Researcher: The target is a transglutaminase-like domain-containing protein from Bacillales.

Target sequence: MKASQSVIDIWKRFDDFPMETLTKAWYSQIASVNKQRTVDLMKLHREEYGTSGNCFDLAIWLINEFRENKLQAYAVFTPHFHVAVVVIDDEGYKYLCDLGDQWVQPILIDREHEEYTEEFVEGFFPGAQIKLTTQLENLIVTYRRPSGKESNQSFNLTPVSDSELIAAGEKTQRNITSPLVEKRLFMDDQVGHWEFDNYKSFISRNTGREIEDQLSGIEEWANRISRVSGINEAVVLRALEVYSR

Starting minibinder: MSAIQRLYRELRSALFDLGVDADEHKKFGFDPDVNDVEEIREAVRRAEARHPDFGGRLLRIFDAFERQ

The predicted pose of the binder on its target:
Amino acid sequence: MKASQSVIDIWKRFDDFPMETLTKAWYSQIASVNKQRTVDLMKLHREEYGTSGNCFDLAIWLINEFRENKLQAYAVFTPHFHVAVVVIDDEGYKYLCDLGDQWVQPILIDREHEEYTEEFVEGFFPGAQIKLTTQLENLIVTYRRPSGKESNQSFNLTPVSDSELIAAGEKTQRNITSPLVEKRLFMDDQVGHWEFDNYKSFISRNTGREIEDQLSGIEEWANRISRVSGINEAVVLRALEVYSR
Amino acid sequence: MSAIQRLYRELRSALFDLGVDADEHKKFGFDPDVNDVEEIREAVRRAEARHPDFGGRLLRIFDAFERQ
Repeated sequence: MKASQSVIDIWKRFDDFPMETLTKAWYSQIASVNKQRTVDLMKLHREEYGTSGNCFDLAIWLINEFRENKLQAYAVFTPHFHVAVVVIDDEGYKYLCDLGDQWVQPILIDREHEEYTEEFVEGFFPGAQIKLTTQLENLIVTYRRPSGKESNQSFNLTPVSDSELIAAGEKTQRNITSPLVEKRLFMDDQVGHWEFDNYKSFISRNTGREIEDQLSGIEEWANRISRVSGINEAVVLRALEVYSR
Repeated sequence: MSAIQRLYRELRSALFDLGVDADEHKKFGFDPDVNDVEEIREAVRRAEARHPDFGGRLLRIFDAFERQ
């Protein structure tokens, strides 16, 4: 179920990248137009401020990195405002790369591959087992938590064009509704998932969810988020100020 | 803060209290970029249908919003 090394080498460039809605709030205060950032601008912002982006920013950026390394890649949508990337490796096999949902690694989605299985597997998502089910043009991803609870998500495997992807991404740049940060935590024995969601935070592990103590203001939250995500603390604070208005 | 932003944040806070992670509630359509009341209504319906143990808590929050 693991991707080939050429895919993994590119995916791992993003190991330190959170998924976050802070950058768009911050950028909206310094730009007169809420347009979709180019990859070059995203790289400049990350170099200067440690910023990342939302799931659309990350999909656009990841596709660019695959294509610069001569791998075909395209976006796929869910019906519920989520995007992932499909990459085709040197042997023509397809992998789902869900950086926006902070997956550990890409997963094989090509049924013709001898390693393809529709059984539950570990090591692809922090704190859950994953099962794939193919249904016509849809890929159903089932998540099983340590508690035994299951959830699922359906991807439409029809390739999304670049123009459709950019248009969808630009829409999300205009919507500043709630602050969210998700970050993979690479630990010695597992990959955890840190989440900040509207002034609450927790860590998901193999053993379940560990709720963190409430902080007393946006200054303390900006410090905590900056330390976990690597985003410049002043940029985080500015973004949280936008969300608090 | 808009009324839609308050509704969304109340629903997410309720999901957090019910032990639902961000990645799980995104699967119901509770995306931080959503600002359409009808999309929120459908997300609430999906969440309650999938989780009878919620006991209508999200529906009551949404219904209270609509009465305002």

Modeller: Every structure and outcome here reflects a computed view of the interface, not a laboratory measurement.

Researcher: I need a binder at least as good as the starting design. Does Asp53→Gln clear that bar?

Modeller: No, it is predicted to fall short. Binder Asp53 sits in a loop without lasting target contact, yet the mutant cannot be placed confidently on the target. The contacts don't explain why.

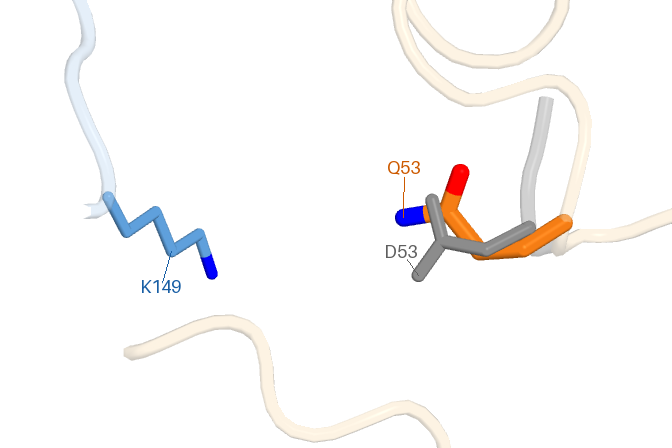
Asp53→Gln and target Lys149, with the old side chain gray, the new one orange and target residues blue. Each close-up shows one of several predicted models, with close polar atoms joined by dashes; the text follows the consensus of the predictions, so the two can differ.

Researcher: Is Asp17→Glu predicted to strengthen or weaken binding?

Modeller: It is predicted to weaken it. Asp17, in the binder's first helix, forms a salt bridge with target Lys200. Glutamate keeps the charge but leaves the binding mode uncertain, suggesting that side-chain length matters here too.

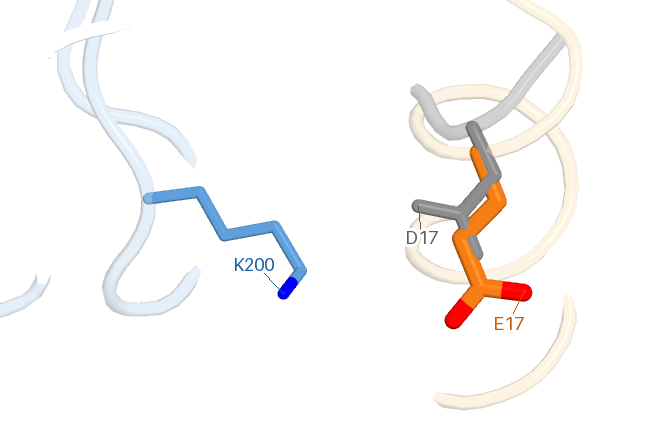
Asp17→Glu with target Lys200.

Researcher: Does Arg9→Tyr push affinity up or down?

Modeller: Down, in the prediction. From the first helix, Arg9 hydrogen-bonds to the backbone of target Thr177 and Tyr243 and rests against Asn198. The mutant has no reliable placement, perhaps because one hydroxyl cannot replace arginine's several hydrogen-bond donors.

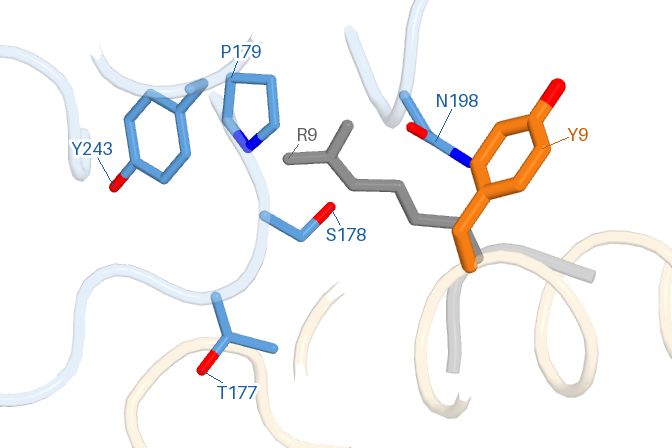
Arg9→Tyr with target Thr177, Asn198 and Tyr243.

Researcher: Is Tyr8→Met expected to increase affinity?

Modeller: No, a decrease is expected. Tyr8, also in the first helix, lies against target loop residues Thr177 and Ser178. With methionine the fit is uncertain; a flexible chain may support that loop less well than a flat ring.

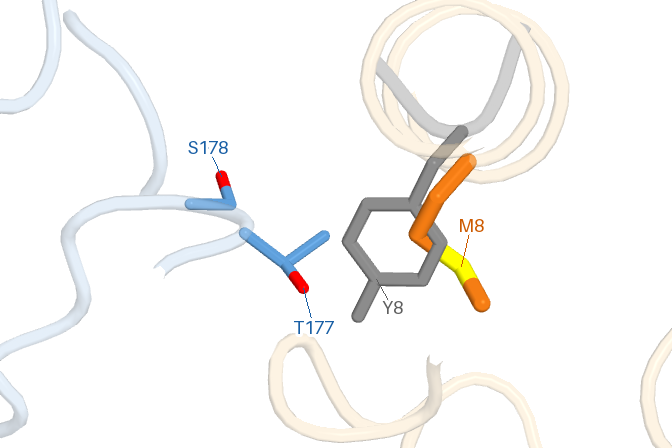
Tyr8→Met with target Thr177 and Ser178.

Researcher: Would you expect Asp23→Ala to destabilise the complex?

Modeller: No, it is predicted to stabilise it, making this the best design so far. Asp23, in the second helix, contacts target Phe125 and pairs with Arg145, but also lies near the target's negative Glu195. Alanine only grazes Phe125 and Arg145, and binder Pro32 loses a backbone hydrogen bond to target Thr177. Relief of charge repulsion plausibly outweighs these losses.

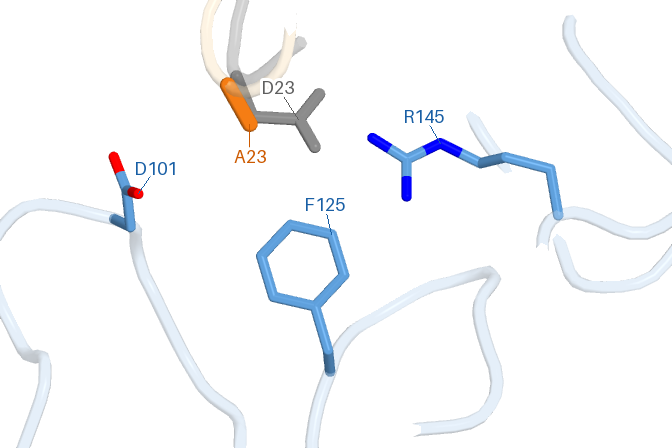
Asp23→Ala with target Asp101, Phe125 and Arg145.

Researcher: With Ala23 carried forward, does Gly29→Leu at least match the best design so far?

Modeller: No, it is predicted to fall far short. Gly29, in a binder loop, just brushes target His80, and leucine leaves no convincing bound arrangement. There may be too little room for a large side chain.

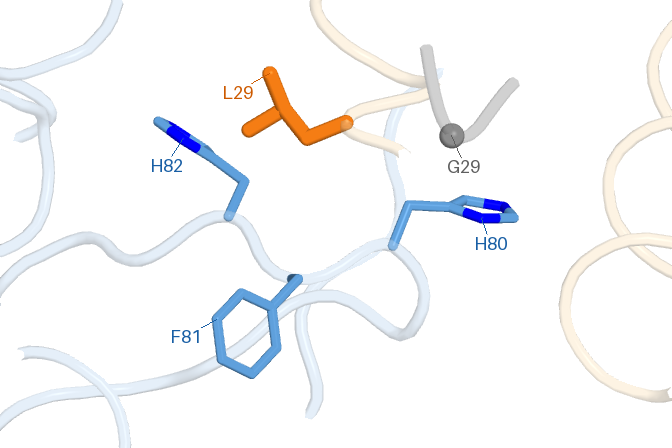
Gly29→Leu with target His80, Phe81 and His82.

Researcher: Would Gly29→His strengthen or weaken binding?

Modeller: It is predicted to weaken it greatly. Glycine's light contact with target His80 again gives way to an uncertain complex. Since polar and hydrophobic replacements both suffer, the loop probably needs glycine's small size or backbone freedom.

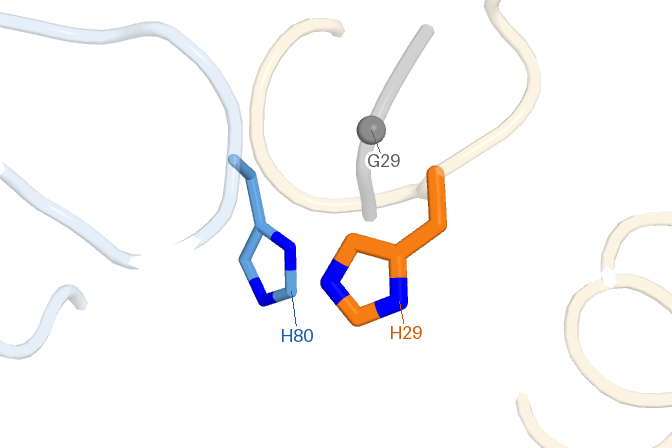
Gly29→His with target His80.

Researcher: I'd welcome your opinion on whether Asp53→Glu moves affinity up or down.

Modeller: Neither direction, the prediction suggests, so Asp53 stays. Neither residue holds a target contact, though binder Pro32 gains one with target Ser178. Given the glutamine result, negative charge may matter at this position even without direct pairing.

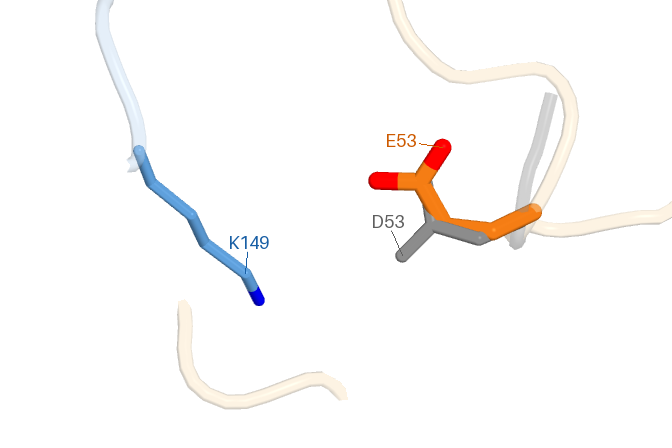
Asp53→Glu with target Lys149.

Researcher: Should Tyr8→Gln increase affinity?

Modeller: No, a large decrease is expected. The ring that lies against target Thr177 and Ser178 is gone, and the binder's position becomes doubtful. Both glutamine and methionine are flexible, which points to a need for tyrosine's broad, rigid surface.

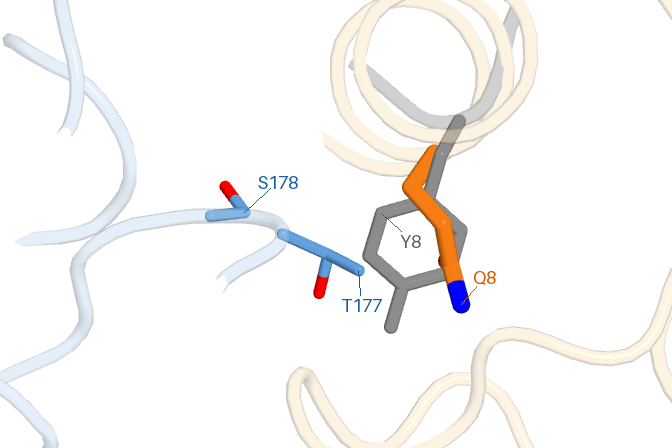
Tyr8→Gln with target Thr177 and Ser178.

Researcher: Would Lys26→Arg destabilise the complex?

Modeller: No, the complex is predicted to be much more stable, and this becomes the best design so far. Lys26, in the second helix, forms salt bridges with target Asp101 and Glu182. Arginine keeps both and adds contact with target His82, so its flat guanidinium group probably fills this acidic site better.

Elsewhere, binder Lys27 gains contact with target Ser151, while binder Ala22 loses its packing against target Glu195, and binder His25 its hydrogen bond to target Asp197.

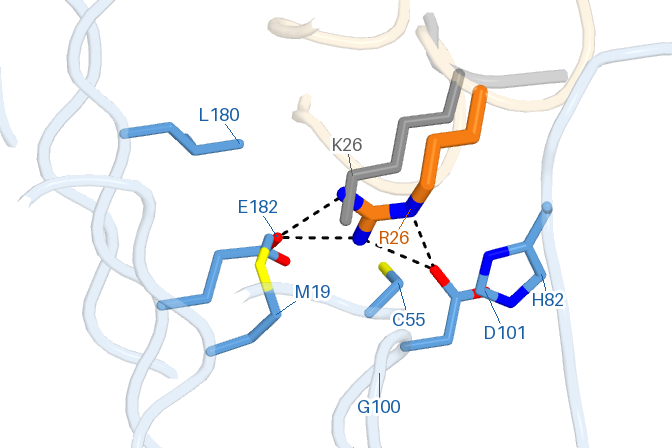
Lys26→Arg with target His82, Asp101 and Glu182.

Researcher: The bar is now the design with Ala23 and Arg26. Does adding Asp33→Met clear it?

Modeller: No, it is predicted to miss by a wide margin. Asp33, in a binder loop, forms a salt bridge with target Lys24, touches Thr172 and hydrogen-bonds through its backbone to Asn175. Methionine yields no dependable arrangement, plausibly because it cannot pair with the lysine.

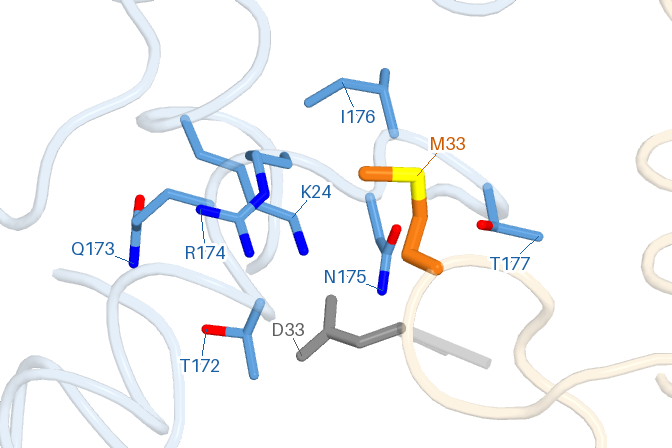
Asp33→Met laid onto the earlier design's pose, with target Lys24, Thr172 and Asn175.

Researcher: Is Ala22→Leu predicted to strengthen or weaken binding?

Modeller: It is predicted to weaken it sharply. Ala22, starting the second helix, nestles against target Leu180 and Glu182, with its backbone hydrogen-bonded to Glu195. In the mutant the binder shifts, and leucine meets target Lys200 and Phe202 instead.

Binder Asp21 gains salt bridges to target Lys149 and Arg209, but binder Arg9 loses its hold on target Thr177, Asn198 and Tyr243. Leucine seems too large for the original site.

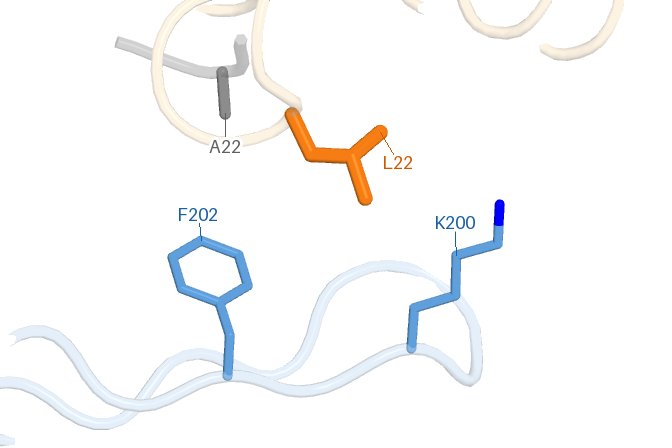
Ala22→Leu with target Lys200 and Phe202, the old binder laid onto the new pose.

Researcher: Which way does Pro32→Tyr push affinity?

Modeller: Down, as modelled. This loop proline sits against target Thr21, Ser178 and Leu180, whereas tyrosine only skims Phe81 and Asn175. Binder Asn35 also loses packing against target Asn175. A new salt bridge from binder Asp53 to target Lys149 apparently cannot make up for proline's compact fit.

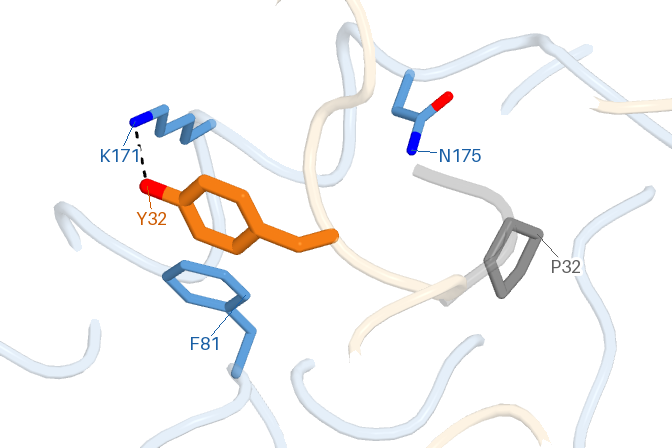
Pro32→Tyr with target Phe81, Lys171 and Asn175, the old binder laid onto the new pose.

Researcher: Is Asp31→Ala expected to increase affinity?

Modeller: Yes, an increase is expected, and this is now the best design so far. Either residue at this loop position makes only glancing contact with target Phe81. Binder Asp33 gains packing against target Asn175, while binder Asp21 loses it against target Phe202. Removing an unpaired charge beside an aromatic ring may help, but the contacts give no clear explanation.

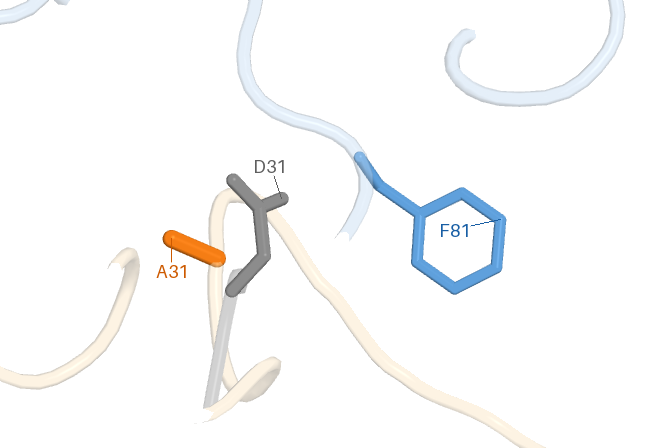
Asp31→Ala with target Phe81.

Researcher: Keeping Ala31 as well, would you expect Phe28→Leu to destabilise the complex?

Modeller: Yes, it is predicted to destabilise it greatly. Phe28, in the second helix, scarcely reaches target His80, and leucine makes no lasting contact. Binder Tyr8 loses contact with target Ser178, and binder Arg50 its hydrogen bond to the backbone of target Asn152, though binder Arg9, Asp21 and Ala22 gain packing. The ring may support the binder's own fold, but the contacts don't establish that.

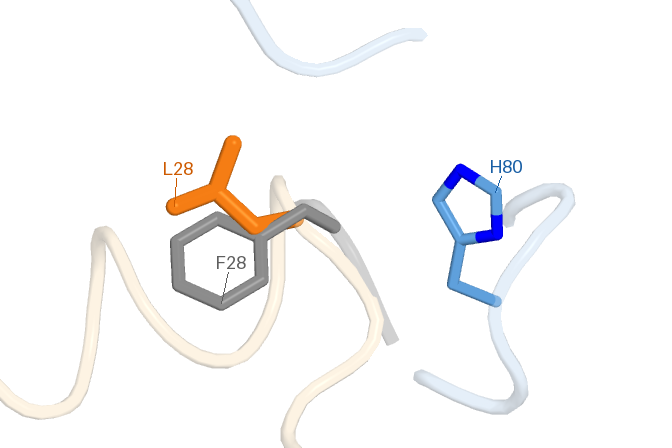
Phe28→Leu with target His80.

Researcher: Which design comes out best overall?

Modeller: Asp23→Ala + Lys26→Arg + Asp31→Ala, which has a confidently modelled interface and is predicted to bind far better than the starting design.

Its sequence: MSAIQRLYRELRSALFDLGVDAAEHRKFGFAPDVNDVEEIREAVRRAEARHPDFGGRLLRIFDAFERQ

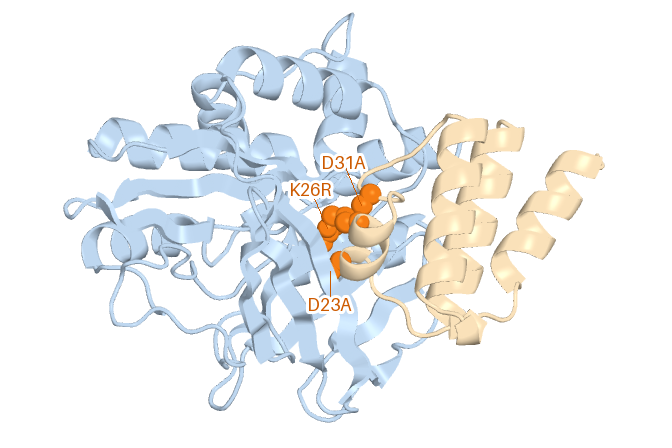
The whole final complex, with the target pale blue, the binder pale orange and the side chains that differ from the start as orange spheres.

Researcher: What does this target want from a binder?

Modeller: The predictions favor a first helix with Tyr8's ring against target Thr177 and Ser178, Arg9 donating hydrogen bonds to the target backbone, and the short Asp17 paired with target Lys200. Binder Arg12 also pairs with target Asp197, and binder Phe16 lies against target Phe202 and Ile211, although no mutant tests those positions.

In the second helix, they favor a small residue at 22, alanine over aspartate at 23, and especially arginine at 26, where it meets target His82, Asp101 and Glu182. The following loop does best with glycine at 29, alanine at 31, proline at 32 and aspartate at 33, facing target Lys24.

They argue against adding bulk at binder positions 22, 29 and 32, or removing the charge at 33. Sparse target contact does not make a position free to change, either: the predictions also favor keeping Phe28 and an acidic residue at 53.